Editing a minibinder against an MgtE domain protein

The target is the MgtE intracellular N domain-containing protein from Microbacteriaceae, or possibly one domain of it.

Target sequence: MAGKYDLDVTTLGELLDDPQAREIIVEIVPELPDHPMIGMVKGMPANTVLAMAAGQLPADTAALLKERITAL

Starting binder sequence: SEEERELRESLARALFFLRGLASFEEVERIKREVEERGIEDPEEAFEYALRRIPMSEEERRRIREEFRRLDRELREVYRRRRRARAQ

This is the structural model for those sequences.
């Protein structure tokens, strides 16, 4: 199902500026908005950040994030 | 552009950190070293960092390949977004 965001182009910062997407992120990865590295990756497409985080972020968690955000 | 260049430099640091190859403090120290040395080319900065962080040669090859793929994808997205804004 197509939502309002394409995670191949939508940046992490754009998601954090959207209250609905931000709430999903906080629910699933609550430490993310205040993480010191956030400035490094805010300008990157969300899927780029997820690809880099492979190994730290469980695949189930990444899939859940993608599913919830693309349903918006 | 300078925005694109800065983002590409951040890609390298984020990759090392998120793959568990360097601590946040280490990547920030390397950023300062890159600035001190006057390295402005993102690929050159990546290679500098790659030399500073201990890892196996196999892992070095994997990270280099991954950086180049992600960097290419990032540049493509940035060009597309920039064109959309220029209309």
């Amino acid at each position: 199902m197509a939502g309002k965001y394409d995670l191949d182009v939508t940046t992490l910062g754009e998601l954090l500026d959207d209250p609905q997407a931000r709430e999903i992120i906080v629910e699933i990865v609550p430490e993310l908005p205040d993480h010191p590295m956030i400035g490094m990756v805010k300008g990157m497409p969300a899927n780029t950040v997820l690809a880099m985080a492979a190994g730290q972020l469980p695949a189930d968690t990444a899939a859940l994030l993608k599913e919830r955000i693309t349903a918006l | 552009s300078e925005e694109e260049r800065e983002l590409r430099e951040s890609l390298a640091r984020a990759l090392f950190f998120l793959r568990g190859l360097a601590s946040f403090e280490e990547v920030e120290r390397i950023k300062r070293e890159v600035e001190e040395r006057g390295i402005e080319d993102p690929e050159e900065a990546f290679e500098y960092a790659l030399r500073r962080i201990p890892m196996s040669e196999e892992e070095r090859r994997r990270i280099r390949e991954e950086f180049r793929r992600l960097d290419r994808e990032l540049r493509e997205v940035y060009r597309r977004r920039r064109r959309a804004r220029a209309q």

Every structure and binding outcome here is computed rather than measured.

1. The first step edits the binder from S to I at position 10, where serine in helix 1 rests against target M40. Is this deleterious to binding? Yes, it is predicted to be, so the parent sequence, meaning the best design so far, remains the starting one. I10 reaches target M40 and M44, but binder L11 loses target M44 and binder A14 loses target M52. The larger side chain may gain its contact at its neighbours' expense.

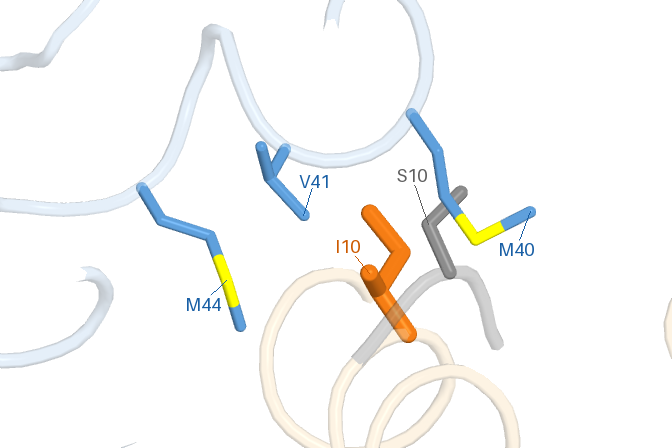
S to I at position 10, with the old side chain in gray, the new one in orange, and target M40, V41 and M44 in blue. These views use one predicted model apiece and draw its polar contacts as dashes; the description keeps to bonds found in a majority of the models.

2. This step pairs S to L at position 10 with R to I at position 13; both old residues touch target M40. Do the edits reduce affinity? Yes, predicted affinity decreases, and neither is kept. L10 meets target M40 and M44, I13 finds no stable partner, and binder L11, A14 and L15 lose methionine contacts. The resemblance to step 1 suggests crowding at position 10, though either edit could contribute.

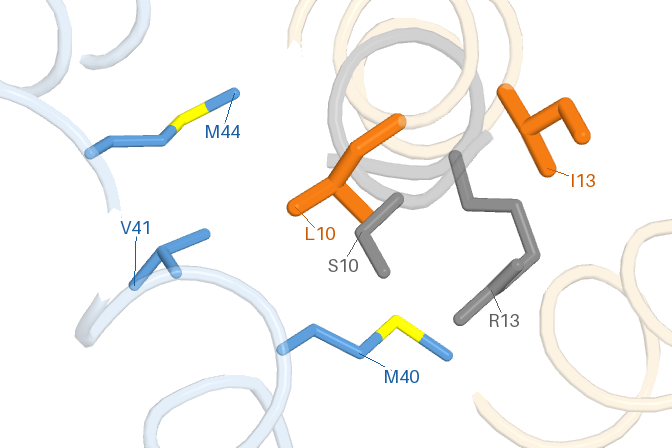
S to L at position 10 and R to I at position 13, near target M40, V41 and M44.

3. Binder L15 lies against target M52, while R80 in helix 4 only grazes target V9. Do L to F at position 15 and R to K at position 80 make the binder bind better? No, it is predicted to bind worse, and both are dropped. F15 still meets target M52, and K80 has no lasting contact. These small differences do not explain the decline.

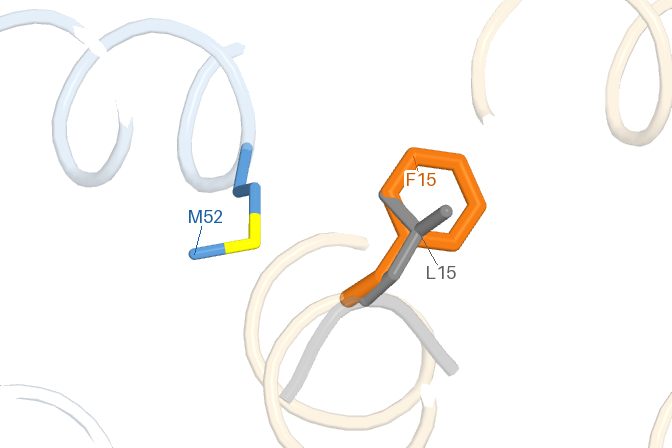
L to F at position 15, beside target M52.

4. Suppose your budget covers only variants that improve binding. Does R to A at position 13, where arginine leans on target M40, qualify? It doesn't; predicted binding is flat, and the parent sequence stands. A13 still touches target M40, and binder E28 now joins it, although binder F17 and L70 lose contacts. Arginine's length and charge appear dispensable here.

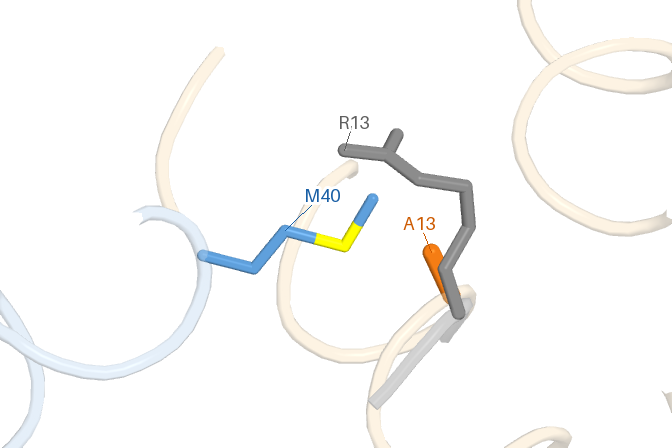
R to A at position 13, beside target M40.

5. Binder R19 hydrogen-bonds to the backbone of target A51 and M52, and F24 in helix 2 covers target P36, M37 and M40. Is R to W at position 19, together with F to Y at position 24, deleterious? Yes, modelled binding suffers, and the pair is discarded. W19 merely brushes target M52 and Q56, while Y24 retains only target M40. Losing arginine's hydrogen bonds is a plausible cause, but so is the reduced packing at position 24.

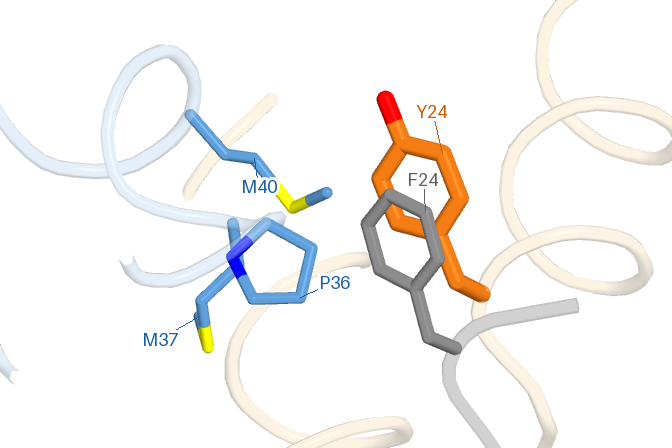
F to Y at position 24, with target P36, M37 and M40.

6. In helix 4, binder V77 sits against target V9 and P45. Does V to A at position 77 reduce affinity? No, predicted affinity increases, and A77 enters the parent sequence. The alanine only skims target D8, V9 and P45, and binder R80 gains a salt bridge to target D6, while binder S10, F17 and L70 lose contacts. A smaller side chain may let helix 4 settle more comfortably against these target loops.

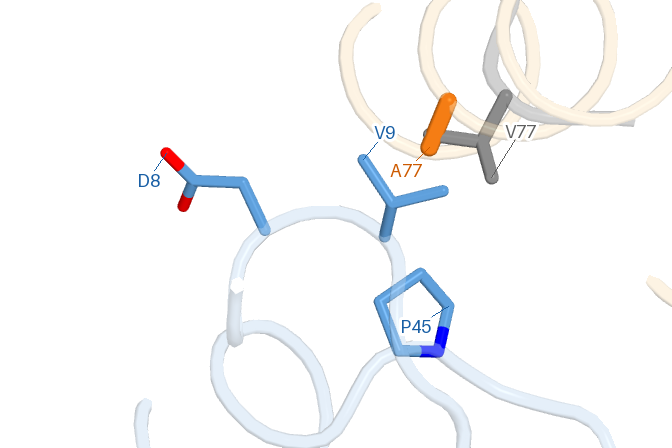
V to A at position 77, with target D8, V9 and P45.

7. In the new parent sequence, S10 makes only glancing contact with target M40 and M44. Does S to D at position 10 improve binding? No, computed binding stays about the same, so serine remains. D10 rests on target M40, but binder R81 loses its salt bridge to target E14. The gain and the loss may offset each other.

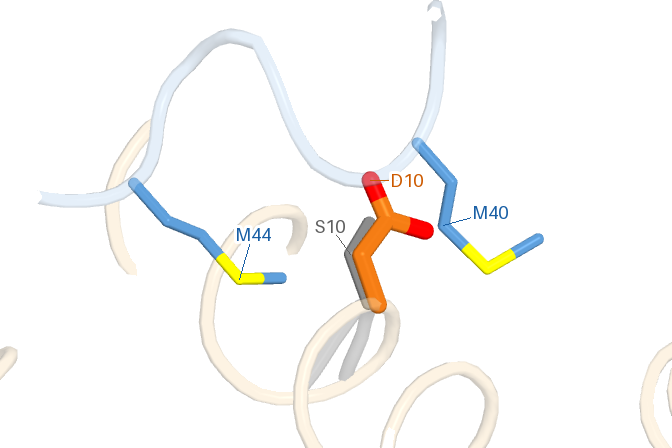
S to D at position 10, near target M40 and M44.

8. Binder A14 touches target M40 and M52, and binder L18 touches target M52 and makes a backbone hydrogen bond to target Q56. If only improvements are worth keeping, do A to G at position 14 and L to A at position 18 qualify? They don't; predicted binding goes down. Both new residues scarcely reach the target, and binder L11, R13 and L15 also lose methionine contacts. Trimming probably removes useful nonpolar surface, and glycine may loosen the helix, but the effects cannot be separated.

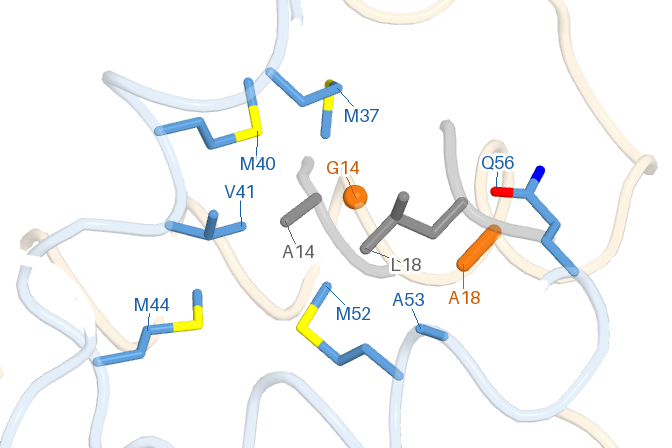
A to G at position 14 and L to A at position 18, with target M37, M40, M52 and Q56.

9. Binder L11 nestles against target M44 and M52. Is L to N at position 11 deleterious? Yes, severely so in the prediction, and leucine stays. N11 keeps target M44 but loses M52, and binder R13 comes away from target M40. Asparagine is close to leucine in size, so the likely problem is polarity: its amide gives up water for methionines that offer little hydrogen bonding in return.

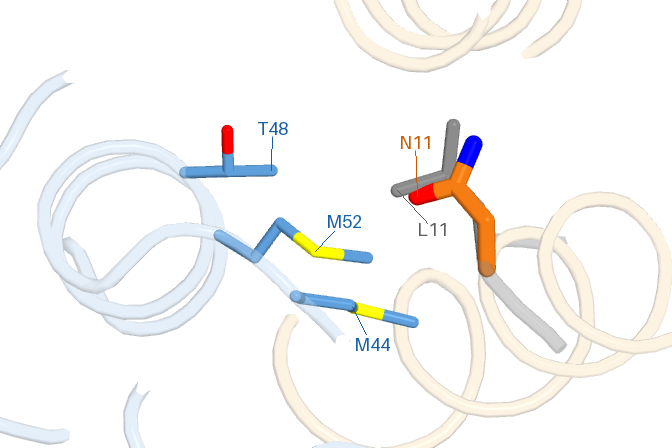
L to N at position 11, with target M44, T48 and M52.

10. Binder L18 and R19 both lie on target M52, and between them they hydrogen-bond to target A51, M52 and Q56. Do L to W at position 18 and R to Y at position 19 reduce affinity? Yes, predicted affinity falls sharply, and the parent sequence is unchanged. W18 spreads over target H35, M52, A53 and Q56, but Y19 has no steady contact, and binder L11 loses target M44. The cost could come from arginine's missing hydrogen bonds, tryptophan's bulk, or both.

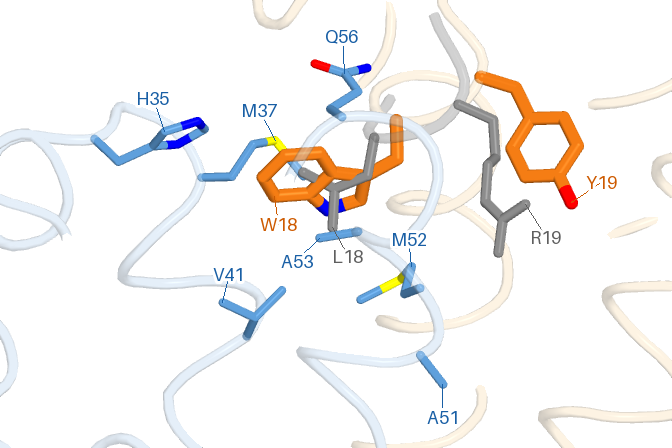
L to W at position 18 and R to Y at position 19, with target H35, A51, M52, A53 and Q56.

11. Binder V27, in helix 2, has no consistent contact with the target. Does V to Y at position 27 make for better binding? No, the variant is expected to bind worse and is set aside. Y27 does not engage the target either, so the contacts leave this result unexplained.

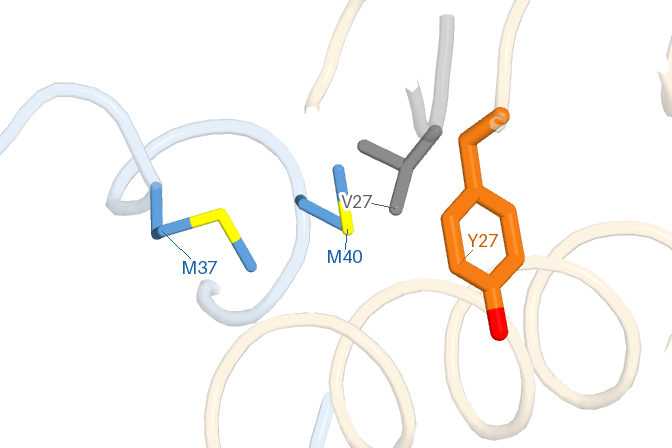
V to Y at position 27, with target M37 and M40.

12. Binder L11 contacts target M44 and M52, and binder F24 contacts target M37. Do L to D at position 11 and F to D at position 24 earn a place among improved variants? They don't; predicted binding drops steeply. The binder cannot be placed on the target with confidence, so no new contacts can be described. Burying negative charges against methionines is probably costly, in keeping with the polar edit in step 9.

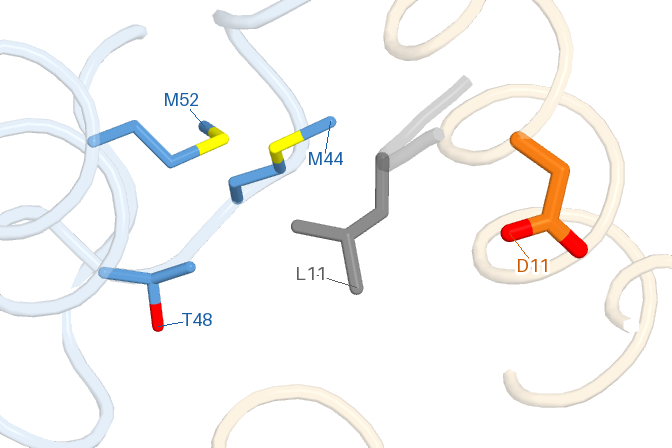
L to D at position 11, laid onto the parent sequence's pose, with target M44, T48 and M52.

13. Next come F to H at position 24, which touches target M37, and L to A at position 74, which touches target M44 and P45 from helix 4. Is the pair deleterious? Yes, predicted binding is far weaker, and neither edit survives. H24 still meets target M37, A74 loses hold of the target, and binder L7 shifts from target G43 to M44. A gap left by leucine may be responsible, although the more polar ring at position 24 could also matter.

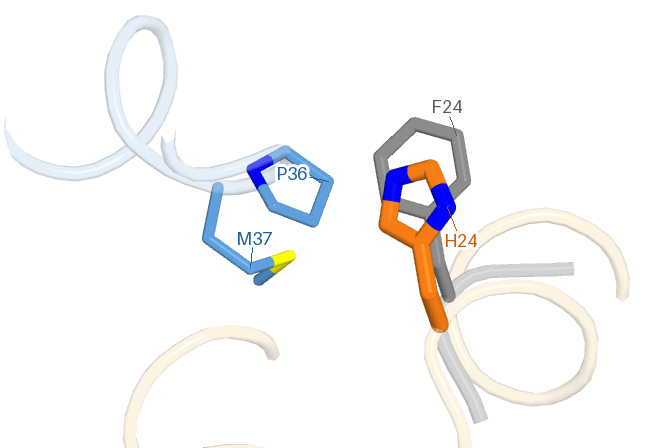
F to H at position 24, beside target P36 and M37.

14. Binder R13 rests on target M40, and binder A77 lightly brushes target D8, V9 and P45. Do R to F at position 13 and A to V at position 77 lower affinity? Yes, computed affinity decreases greatly, and both are rejected. F13 hardly reaches target M40, V77 presses on target P45, and binder L11, A14 and L15 lose methionine contacts. Restoring valine presumably undoes the gain of step 6, and phenylalanine may add its own penalty.

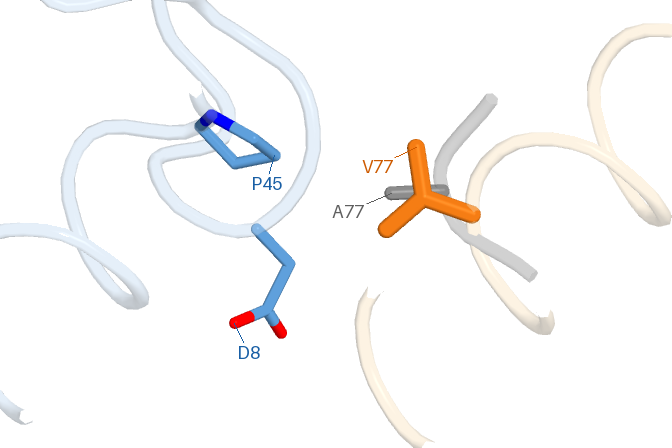
A to V at position 77, near target D8 and P45.

15. Binder R19 holds the backbone of target A51 and M52, whereas binder D41 sits in a loop without stable target contact. Do R to A at position 19 and D to S at position 41 strengthen binding? No, modelled binding is worse, so the parent sequence stands. A19 only grazes target Q56, and S41 remains unengaged. The lost hydrogen bonds are the likelier cause, though the loop edit is not tested alone.

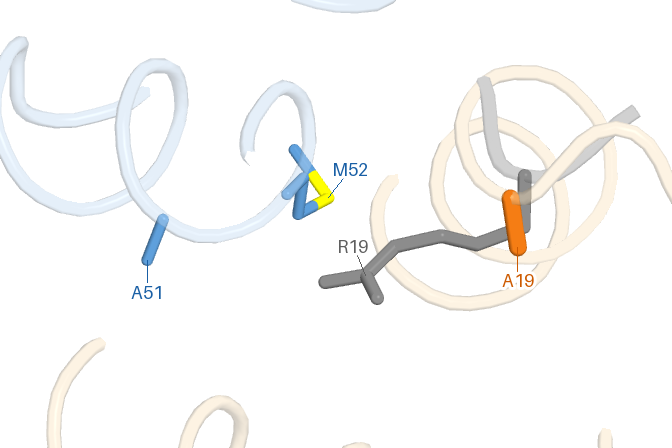
R to A at position 19, beside target A51 and M52.

16. Binder F17 lies against target H35 and M37, and binder L18 meets target M52, with a backbone hydrogen bond to target Q56. On a budget reserved for improvements, do F to L at position 17 and L to F at position 18 qualify? They do; predicted binding goes up, and both join the parent sequence. L17 touches target M37 and M40, while F18 spans target M37, M52 and A53 and keeps the hydrogen bond. Aromatic rings pack well with methionine, and this one may fit better at position 18, but the credit belongs to the pair.

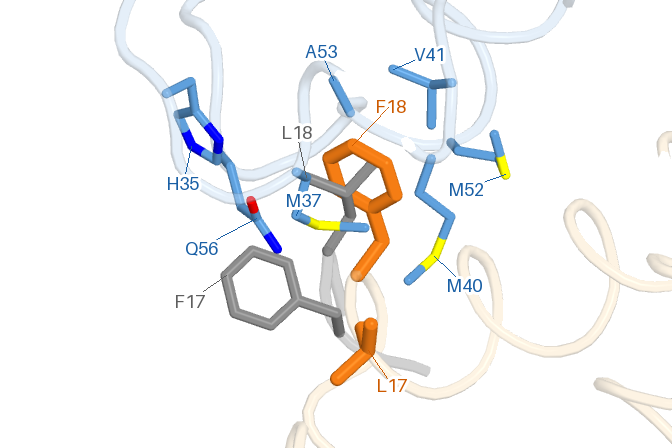
F to L at position 17 and L to F at position 18, with target H35, M37, M40, M52, A53 and Q56.

17. Binder R19 still bonds to the backbone of target A51 and M52, while binder R81 touches target V9 and T11 and forms a salt bridge with target E14. Are R to H at position 19 and R to Q at position 81 deleterious together? Yes, by prediction they are, and both arginines stay. H19 just brushes target Q56, Q81 keeps only target V9, and binder L74 loses target M44. The shorter, largely neutral replacements probably lack the reach and charge for these polar contacts.

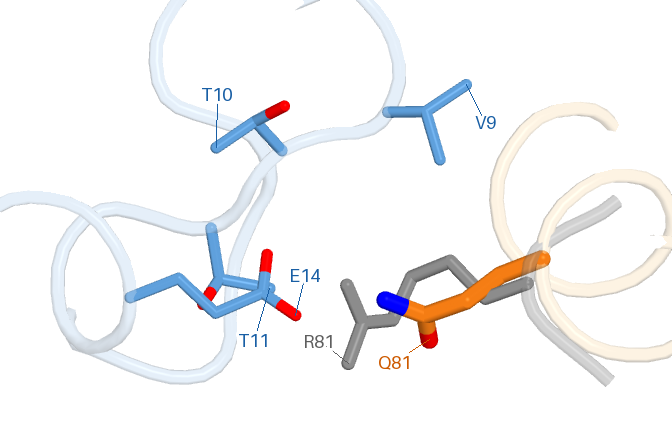
R to Q at position 81, with target V9, T10, T11 and E14.

18. Binder L7 sits on target G43, and binder S10 skims target M40 and M44. Do L to I at position 7 and S to D at position 10 reduce affinity? No, predicted affinity rises, and both are kept. I7 stays on target G43, D10 settles against target M40, and binder Y78 gains a hydrogen bond to the backbone of target G43, though binder L74 loses target M44. Since D10 alone is neutral in step 7, the gain may come from I7 or the combination, but that comparison involves an earlier parent sequence.

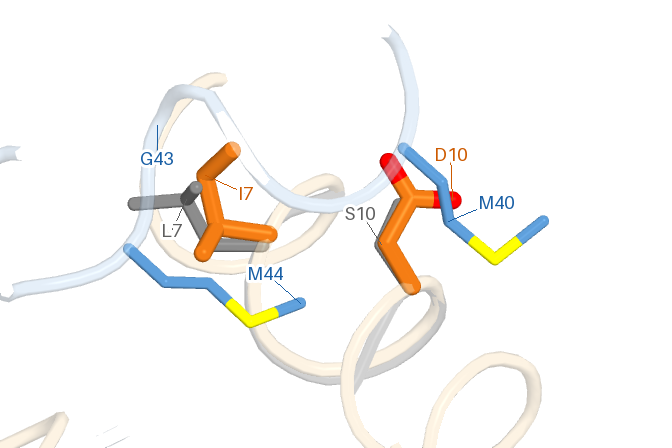
L to I at position 7 and S to D at position 10, with target M40, G43 and M44.

The best design overall comes from step 18. It carries I7, D10, L17, F18 and A77, has a confidently modelled interface, and is predicted to bind far better than the start.

Final binder sequence: SEEEREIREDLARALFLFRGLASFEEVERIKREVEERGIEDPEEAFEYALRRIPMSEEERRRIREEFRRLDRELREAYRRRRRARAQ

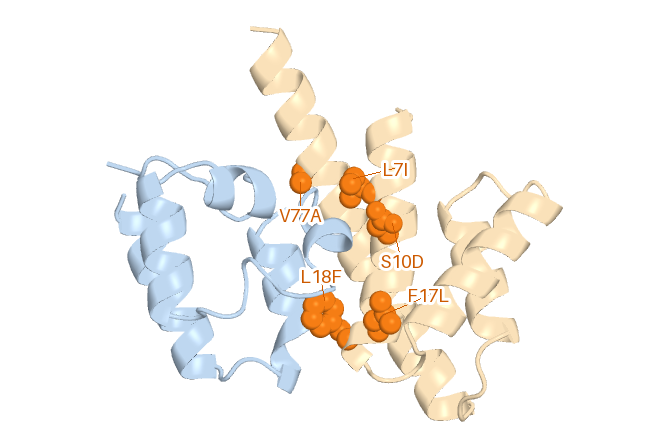
The whole final complex, with the target in pale blue, the binder in pale orange, and side chains that differ from the start as orange spheres.

What does this target want from a binder? The predictions favor a nonpolar face on helix 1, fitted to target M37, M40, M44 and M52. Leucine at binder position 11 has the clearest support, with A14 and L15 alongside it, the L17 and F18 pair further along, and F24 reaching target P36 and M37 from helix 2. Near target M40 and G43, they favor binder I7 together with D10, while position 13 accepts arginine or alanine.

Around this patch, the predictions favor long polar side chains. Binder R19 hydrogen-bonds to the backbone of target A51 and M52, and every variant replacing it fares worse, though each also carries another edit. On helix 4, a small alanine is preferred at position 77, while binder Y78 bonds to the backbone of target G43 and binder R80 and R81 pair with target D6 and E14.

The predictions argue against polar or charged residues at position 11, large hydrophobic ones at position 10, valine at position 77 and tyrosine at position 27. Paired edits also caution against trimming positions 14, 18 and 74 or making position 24 more polar. A bulkier side chain that adds contacts is not favored for that alone, especially when L11 and its neighbours lose their hold on the target's methionines.